# Mutants of a nanobody against a C-type lectin domain-containing protein

The target is a C-type lectin domain-containing protein from the fish Sinocyclocheilus, and the binder is a nanobody. Every structure here, and every verdict on binding, is computed; nothing was measured in a laboratory.

Target sequence: VEFLSLSLCRKVELMVTDNCMSLMCVAFSQLRVSNKYVFVPEKVNWRDAQTYCRQHYTDIATVNNQQDNDNVLKTLANENGWIGLYRTSGTTPLIWSDGSKFTYADWEPGQPSNNNNIQWCVNIYEKHWNDQECYFKFPFVCHLELKVQFTQK

Starting nanobody sequence: QVQLQESGGGLVQAGGSLRLSCAASGSTSSIDYMGWYRQAPGKEREQVAGIFSDGDTDYADSVKGRFTISRDNDTVYLQMNSLKPEDTAVYYCAAVFFRRGYSGDNIYYWGQGTQVTVSS

Computed backbone of the complex, before any changes:
Amino acid sequence: VEFLSLSLCRKVELMVTDNCMSLMCVAFSQLRVSNKYVFVPEKVNWRDAQTYCRQHYTDIATVNNQQDNDNVLKTLANENGWIGLYRTSGTTPLIWSDGSKFTYADWEPGQPSNNNNIQWCVNIYEKHWNDQECYFKFPFVCHLELKVQFTQK
Amino acid sequence: QVQLQESGGGLVQAGGSLRLSCAASGSTSSIDYMGWYRQAPGKEREQVAGIFSDGDTDYADSVKGRFTISRDNDTVYLQMNSLKPEDTAVYYCAAVFFRRGYSGDNIYYWGQGTQVTVSS
Repeated sequence: VEFLSLSLCRKVELMVTDNCMSLMCVAFSQLRVSNKYVFVPEKVNWRDAQTYCRQHYTDIATVNNQQDNDNVLKTLANENGWIGLYRTSGTTPLIWSDGSKFTYADWEPGQPSNNNNIQWCVNIYEKHWNDQECYFKFPFVCHLELKVQFTQK
Repeated sequence: QVQLQESGGGLVQAGGSLRLSCAASGSTSSIDYMGWYRQAPGKEREQVAGIFSDGDTDYADSVKGRFTISRDNDTVYLQMNSLKPEDTAVYYCAAVFFRRGYSGDNIYYWGQGTQVTVSS
């Protein structure tokens, strides 16, 4: 599929004419950003999962709302797996690997426990979120932020 | 239900070696993970190395290539080579039972800790 890339559309945005603006609006309105989740069954620690996801996809999975969570759970198909929520110390707030604002959670009751101040990473375990030591090995979920390419050739 | 007995700590010069051991007793057949953790004064406790029930191992980046964890029955060992002053800490053995079912948390049993001091 050949199309104008996102960076090419941005360059067109700098050309302010009536016809350029109309074409740029049409081209920009055809951009579709979607997140797809990919289950990776290899059991690795959280940092290695993050590295893999960043190399092969967009990042280790971010979950911003219930629909995202439902899609991740479907992708996991009852397996457990790392997601992209973590903290950098026992006392700092949890943050998403991709920098998304942390507003939605599906914690298991009583979680996050941060047991002994050493549970700095988050997985989905039996369909709910749980903090865990980052060195434990689990399968994981990446997300792919698809940059929809223009279908005009 | 699990008791842990640590040994092997002490004072050693930089570049030297120590071998820590941790013997587990009690209801040990269901332990999912045994690991070594360390905590220096004013620092948070951190994982050093661990071994899963299937024999798989993991290491903190700061000790990879220098430390080796191994297991013989219910005793785990941490061979620490090429020790650095930054390795100075109280080392704790832990036995971990992963949560079972929908609710609950991992269950940790901790040893009392053994001091490792690496002088420059």

## 1. Asn106 to Ser

The baseline is always the best design so far, which here is the starting nanobody. Would one anticipate the Asn106 to Ser mutant to bind the target less well than the baseline?

No; better binding is predicted, by a plain margin. Asn106, in CDR3, hydrogen-bonds to the target's Gln132. Ser106 gives that up and rests against the target's Phe136. Nearby, the binder's Tyr37 leaves the target's Ile118 and Glu133 for its Tyr135, which the binder's Tyr33 now also meets. These contacts don't clearly explain the gain. Ser106 joins the baseline.

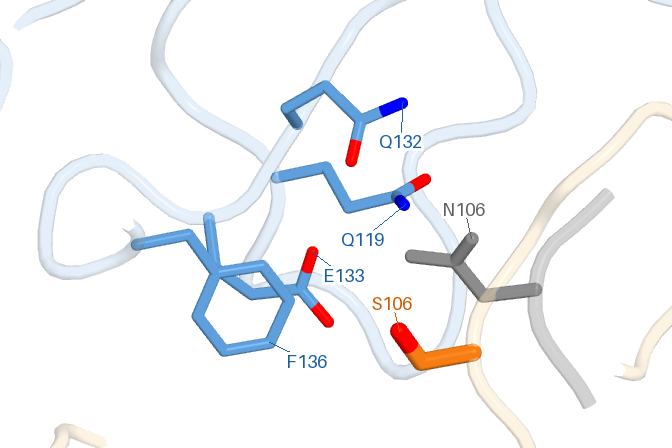
Asn106 to Ser, with the old side chain gray, the new one orange and the target's residues blue, among them Gln132 and Phe136. Dashes in these pictures mark polar contacts in a single prediction; some don't hold up in repeat predictions, and the text doesn't count them.

## 2. Asp105 to Asn

What does the edit Asp105 to Asn do to binding?

It is predicted to weaken binding severely. Asp105, in CDR3, hydrogen-bonds to the target's Ser113 and Gln119 and lies against its Asn115. With Asn105, the modelling finds no dependable way to place the binder. Asn is close to Asp in size and still polar, so the lost negative charge is the likeliest cause, though that is an inference. The baseline keeps Asp105.

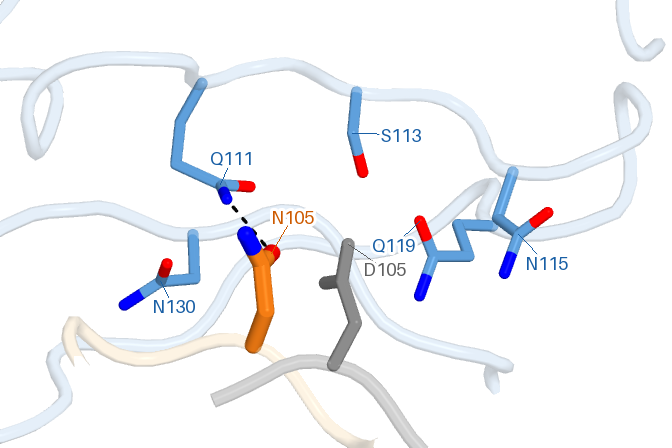
Asp105 to Asn, shown with target residues including Ser113, Asn115 and Gln119.

## 3. Ser29 to Lys with Asp105 to Asn

Does the double mutant, Ser29 to Lys and Asp105 to Asn, leave the target bound more firmly than the baseline does? I'd be curious to hear your reasoning.

No, far less firmly, by prediction. Ser29, in CDR1, has no steady contact with the target, while Asp105 holds the polar contacts described above. Again no trustworthy pose emerges. Asn105 alone was already predicted to cause a fall this severe, so what Lys29 adds, for good or ill, can't be read here. Neither edit is kept.

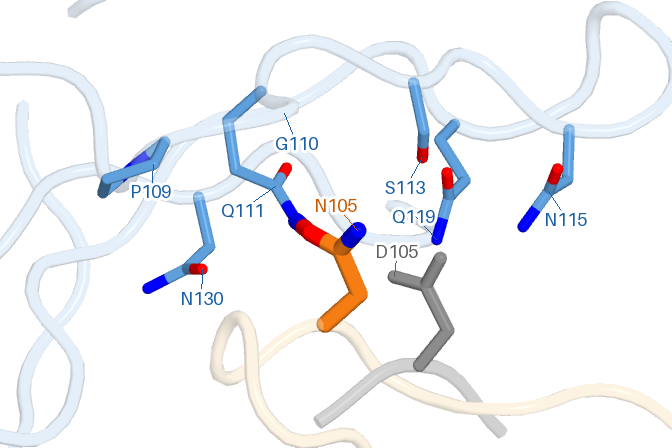
The Asp105 to Asn edit of this double mutant, with the target's Ser113, Asn115 and Gln119 among the residues drawn.

## 4. Asp105 to Tyr

How does Asp105 to Tyr change affinity for the target?

It probably lowers it, plainly but not drastically. Tyr105 lies against the target's Gln111, and the hydrogen bonds to the target's Ser113 and Gln119 are gone. The whole pose shifts: the binder's Tyr37 returns to the target's Ile118 and Glu133, and its Tyr33 loses the target's Tyr135. A bulky ring seems a poor substitute for a compact, charged group here. Asp105 stays in the baseline.

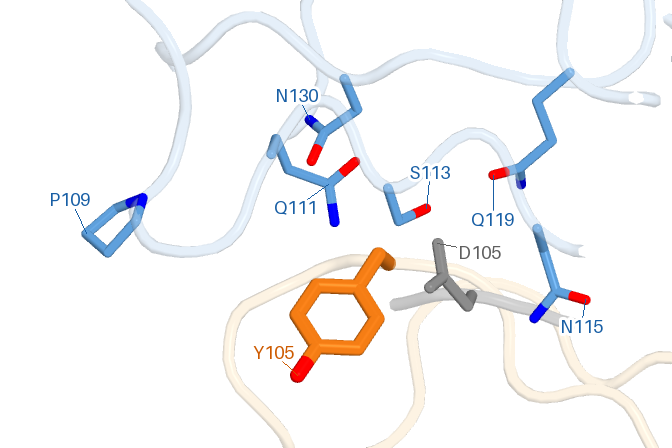
Asp105 to Tyr, with the target's Gln111, Ser113 and Gln119 among the residues drawn.

## 5. Asp58 to Lys with Gly104 to Ile

Sort the double mutant, Asp58 to Lys and Gly104 to Ile, into one of three bins: stronger binder, weaker binder, or no change.

Weaker binder, by a large predicted margin. Asp58, in CDR2, only grazes the target's Asn45 and Tyr135, and Gly104, in CDR3, has no lasting contact. The mutant yields no convincing complex. Lys reverses a charge and Ile adds bulk where there was no side chain; either could do harm, and nothing here separates them. Both edits are dropped.

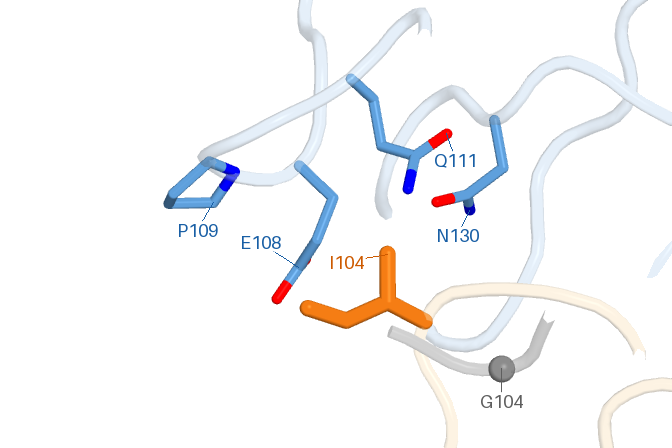
The Gly104 to Ile edit of this double mutant, near the target's Glu108, Pro109, Gln111 and Asn130.

## 6. Ser103 to Asn with Tyr108 to Arg

Is binding to the target preserved in the mutant carrying Ser103 to Asn and Tyr108 to Arg?

No, it is predicted to be greatly reduced. Both residues are in CDR3. Ser103 lightly touches the target's Glu108, Pro109, Gln111 and Asn130. Tyr108 lies against the target's Ile118 and Glu133 and hydrogen-bonds to Glu133 and Tyr135. Arg might seem suited to the acidic Glu133, but it lacks Tyr's ring, and the model loses its footing. The blame can't be divided between the edits, and the baseline stands.

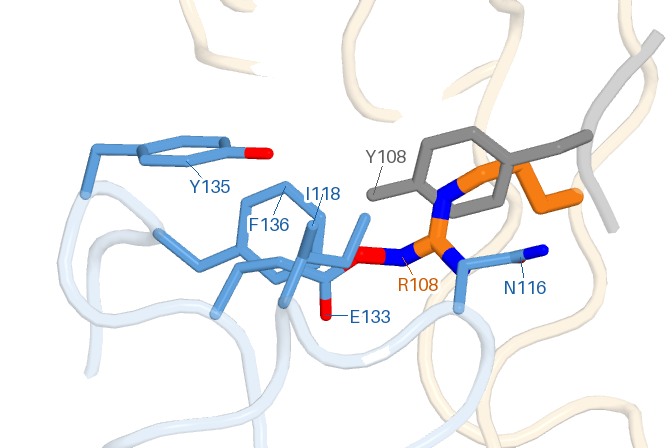
The Tyr108 to Arg edit of this double mutant, with the target's Ile118, Glu133 and Tyr135 among the residues drawn.

## 7. Tyr33 to Leu

Would one anticipate the Tyr33 to Leu mutant to bind the target less well than the baseline?

Yes, much weaker binding is predicted. Tyr33, in CDR1, sits against the target's Tyr135. Leu33 is also hydrophobic, but it has no aromatic ring, and no reliable pose survives the change. The inference is that this spot needs a ring, not merely an oily side chain. Tyr33 remains.

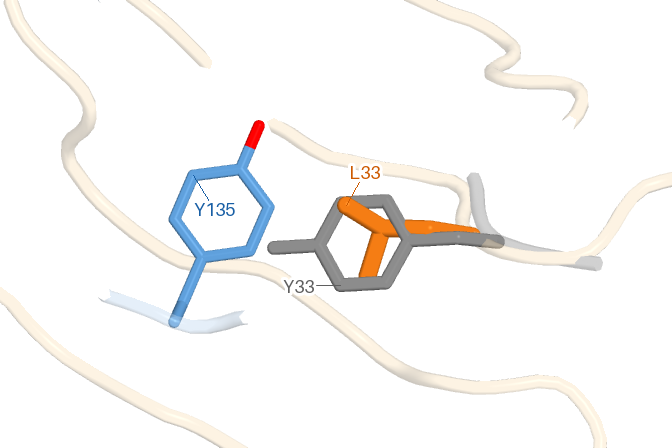
Tyr33 to Leu, shown beside the target's Tyr135.

## 8. Asp56 to Val with Phe98 to Gly

What does the double edit, Asp56 to Val and Phe98 to Gly, do to binding?

It is predicted to weaken binding sharply. Asp56, in CDR2, forms a salt bridge with the target's Lys137; uncharged Val cannot. Phe98, in CDR3, rests on the target's Phe136; Gly has no side chain to do so. The mutant gives no credible complex. Either loss could matter, but the pair doesn't show how much each contributes. Neither edit is carried forward.

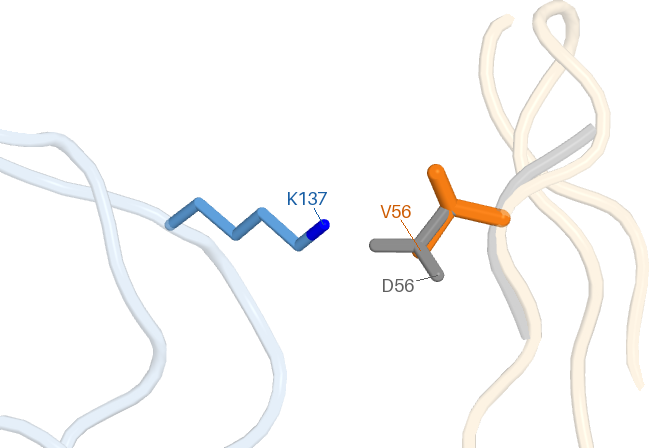
The Asp56 to Val edit of this double mutant, laid onto the earlier design's pose beside the target's Lys137.

## 9. Asp105 to Met

Does Asp105 to Met leave the target bound more firmly than the baseline does? Your insight would be welcome.

No, less firmly, by a plain predicted margin. Met105 has only slight contact with the target's Gln111 and Asn130, in place of Asp105's hydrogen bonds to the target's Ser113 and Gln119. The pose shifts, and the binder's Tyr37 again turns from the target's Tyr135 to its Ile118 and Glu133. A nonpolar chain probably cannot replace those polar contacts. Asp105 is retained.

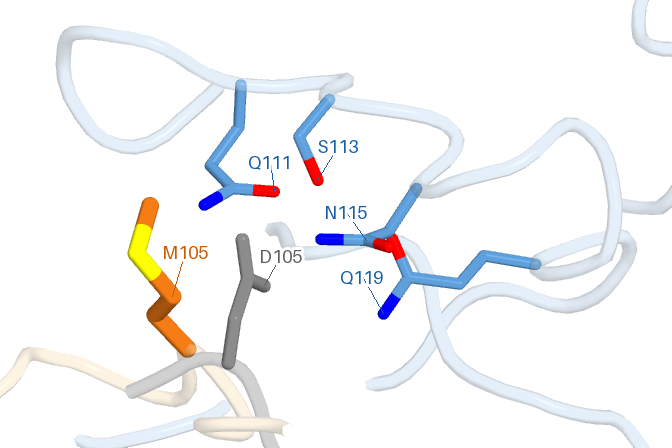
Asp105 to Met, with the target's Gln111, Ser113, Asn115 and Gln119.

## 10. Asp58 to Phe

How does Asp58 to Phe change affinity for the target?

It probably lowers it a great deal. Asp58 has only light contact with the target's Asn45 and Tyr135, yet with Phe58 the modelling settles on no firm pose. The edit trades a charged group for a large nonpolar ring, but the old contacts are too slight to explain so big a predicted loss. The baseline keeps Asp58.

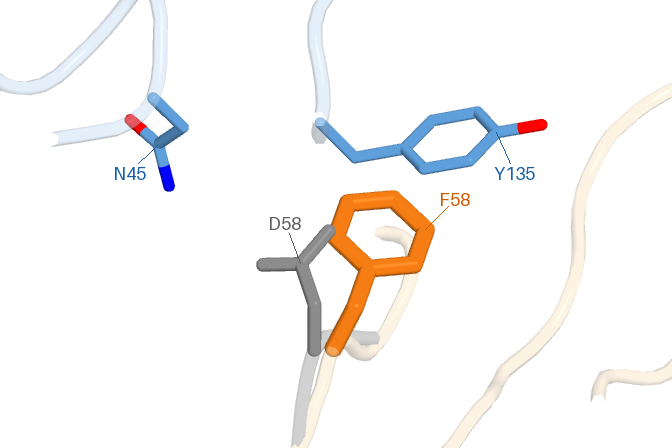
Asp58 to Phe, laid onto the earlier design's pose near the target's Asn45 and Tyr135.

## 11. Tyr108 to Ile

Sort Tyr108 to Ile into one of three bins: stronger binder, weaker binder, or no change.

Weaker binder, again by a large predicted margin. Tyr108 touches the target's Ile118 and Glu133 and hydrogen-bonds to Glu133 and Tyr135. Ile's side chain has neither a ring nor any group able to hydrogen-bond, and the predicted complex loses its definition. This edit stands alone, so the loss belongs to position 108. Tyr108 stays.

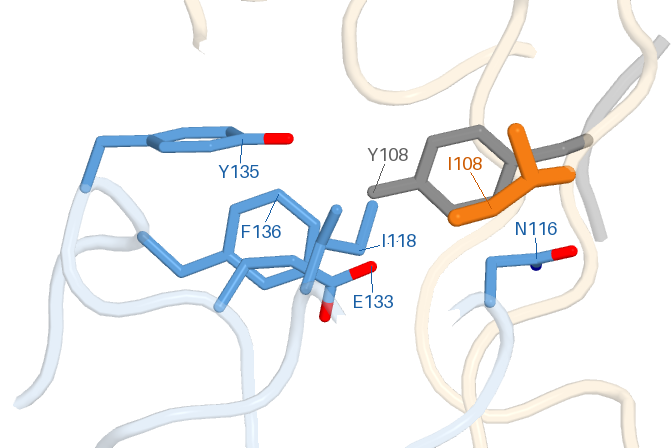
Tyr108 to Ile, with the target's Ile118, Glu133 and Tyr135 among the residues drawn.

## 12. Arg99 to Phe with Asp105 to Ser

Is binding to the target preserved in the mutant carrying Arg99 to Phe and Asp105 to Ser?

Preserved and improved, by a large predicted margin. Arg99, in CDR3, lies against the target's Tyr125; Phe99 reaches the target's Asn80, Asn123, Tyr125 and Phe138. Ser105 gives up Asp105's hydrogen bonds and only brushes the target's Gln111, Asn130 and Gln132. The binder's Tyr37 moves back to the target's Ile118 and Glu133. The new contacts gather around the aromatic Phe99, but the two edits were never separated. Both enter the baseline.

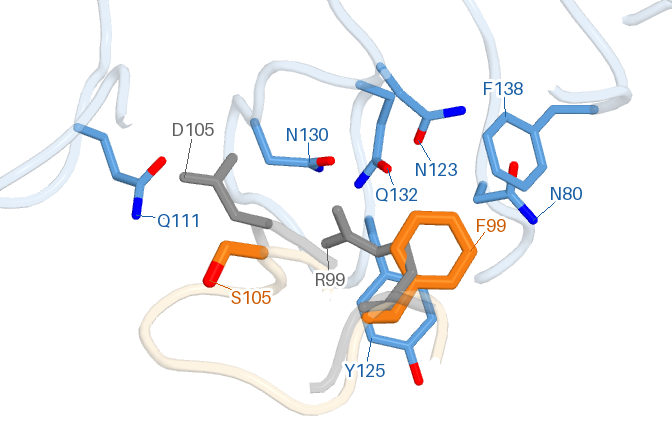
Arg99 to Phe and Asp105 to Ser, with the old binder laid onto the new pose and the target's Asn80, Asn123, Tyr125 and Phe138 among the residues drawn.

## 13. Tyr33 to Phe with Asp58 to Tyr

Would one anticipate the mutant with Tyr33 to Phe and Asp58 to Tyr to bind the target less well than the baseline?

No; better binding is predicted, by a plain margin. Tyr33 now rests on the target's Phe136, and Phe33 does the same, keeping the ring without the hydroxyl. Asp58 merely skims the target's Tyr135, whereas Tyr58 lies firmly against it. The binder's Ser103 also gains the target's His128. Added aromatic contact at 58 may help, though the edits' shares are unknown. Both are carried forward.

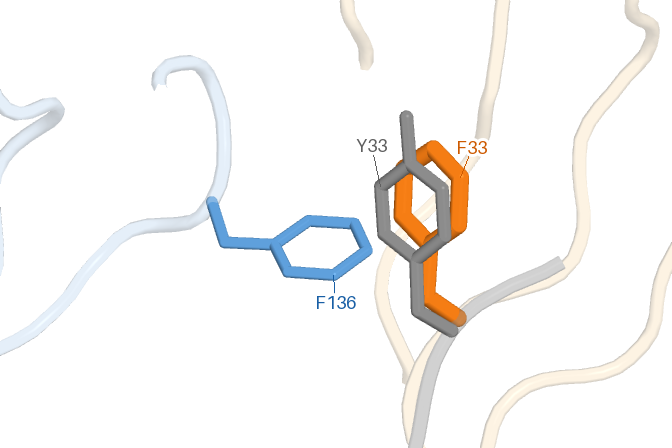
The Tyr33 to Phe edit of this double mutant, beside the target's Phe136.

## 14. Phe33 to Val with Phe99 to Leu

What does the double edit, Phe33 to Val and Phe99 to Leu, do to binding?

It is predicted to weaken binding plainly. Val33 still meets the target's Phe136. Leu99 keeps only faint contact with the target's Tyr125 and Glu126, losing Asn80, Asn123 and Phe138, and the binder's Ser103 loses the target's Glu108 and His128. Both edits replace a ring with a smaller side chain, which may be the cause, but their effects are not separated. The baseline keeps both Phe residues.

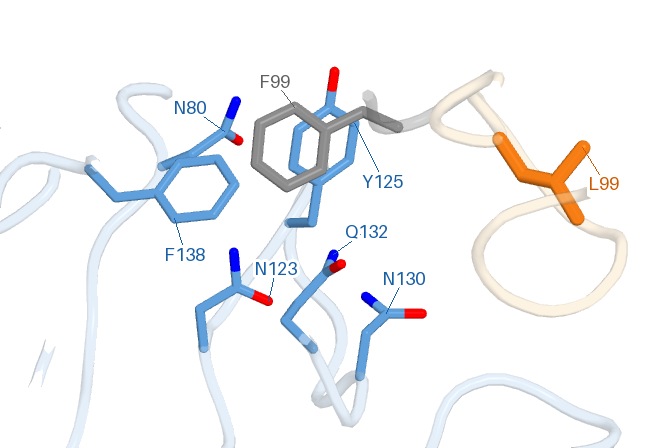
The Phe99 to Leu edit of this double mutant, with the target's Asn80, Asn123, Tyr125 and Phe138 among the residues drawn.

## 15. Tyr108 to Gln

Does Tyr108 to Gln leave the target bound more firmly than the baseline does? It's a good one to puzzle over.

No, far less firmly, by prediction. Gln108 keeps the hydrogen bond to the target's Glu133 but not the broader contact Tyr108 makes with it. The binder's Phe33 and Tyr37 pick up the target's Tyr135, while Ser103 loses His128. The likely lesson is that the hydrogen bond is not enough without the ring. Tyr108 remains.

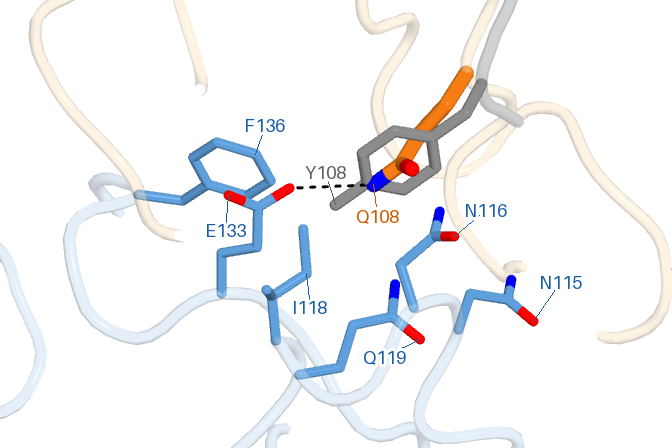
Tyr108 to Gln, with the target's Ile118, Glu133 and Phe136 among the residues drawn.

## 16. Phe98 to Ser with Phe99 to Tyr

How does the double edit, Phe98 to Ser and Phe99 to Tyr, change affinity for the target?

It probably lowers it greatly. Phe98 lies against the target's Phe136 and Phe138; Ser98 scarcely meets Phe136. Tyr99 keeps the target's Tyr125 and Phe138 and adds Gln132 and Phe136, but loses Asn80 and Asn123. Small, polar Ser is a poor match for aromatic neighbors, which may account for part of the loss; the share due to Tyr99 is unknown. Neither edit is kept.

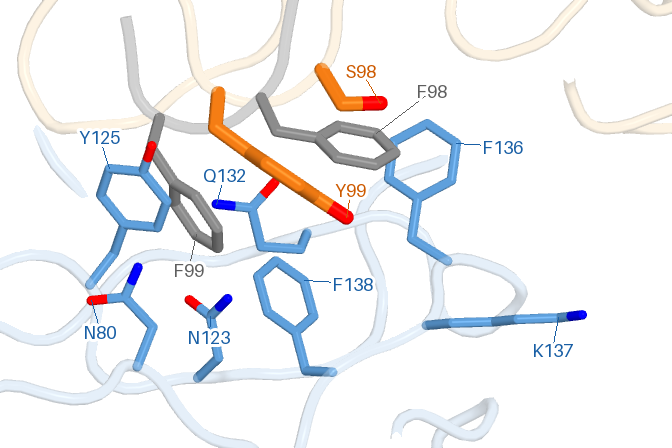
Phe98 to Ser and Phe99 to Tyr, with the target's Asn80, Asn123, Tyr125, Phe136 and Phe138 among the residues drawn.

## 17. Val96 to Met

Sort Val96 to Met into one of three bins: stronger binder, weaker binder, or no change.

Weaker binder, by a large predicted margin. Val96, in CDR3, touches the target's Phe136. Met96 is hydrophobic too, yet no sound pose is found. Since both side chains are nonpolar, Met's greater length is a plausible culprit, though only an inference. Val96 stays.

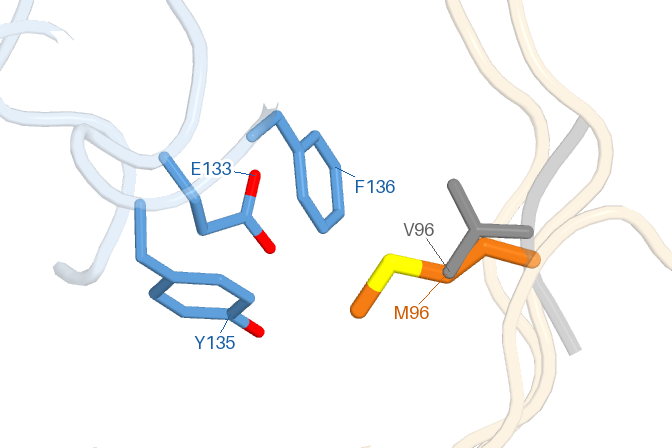
Val96 to Met, near the target's Glu133, Tyr135 and Phe136.

## The design that stands, and what this target wants

The overall best is the mutant from problem 13, which carries Tyr33 to Phe, Asp58 to Tyr, Arg99 to Phe, Asp105 to Ser and Asn106 to Ser. It is predicted to bind far better than the starting nanobody.

Final nanobody sequence: QVQLQESGGGLVQAGGSLRLSCAASGSTSSIDFMGWYRQAPGKEREQVAGIFSDGDTYYADSVKGRFTISRDNDTVYLQMNSLKPEDTAVYYCAAVFFFRGYSGSSIYYWGQGTQVTVSS

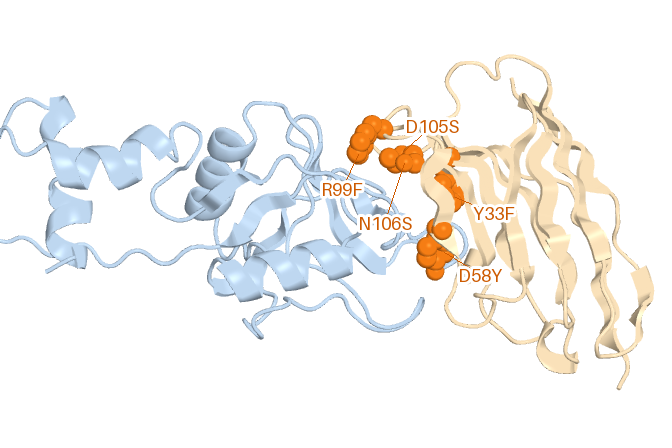
The whole final complex, with the target pale blue, the binder pale orange and the side chains that differ from the start as orange spheres.

The predictions favor a binder that brings aromatic side chains to the target's own aromatic patch, formed by Tyr125, Tyr135, Phe136 and Phe138. Position 108 gives the clearest lesson: keep Tyr, since Ile and Gln each fail badly alone, and Arg fails in a pair. Position 33 favors a ring: Leu alone is heavily penalized, while Phe appears in a winning pair. Position 96 favors compact Val over longer Met.

Other lessons are less certain because edits came together. Phe at 99 arrives with the largest predicted gain, and the pairs that replace it with Leu or Tyr both lose. Phe at 98 looks worth keeping, as does Asp at 56, which pairs its charge with the target's Lys137. At 58, Tyr succeeds alongside Phe33, but Phe alone, tried in an earlier baseline, does not, so a ring there is no guarantee.

At 105, avoid replacing Asp with Asn, Tyr or Met; Ser is accepted only in company with Phe99. At 106, Ser is favored over Asn, for reasons the contacts leave open.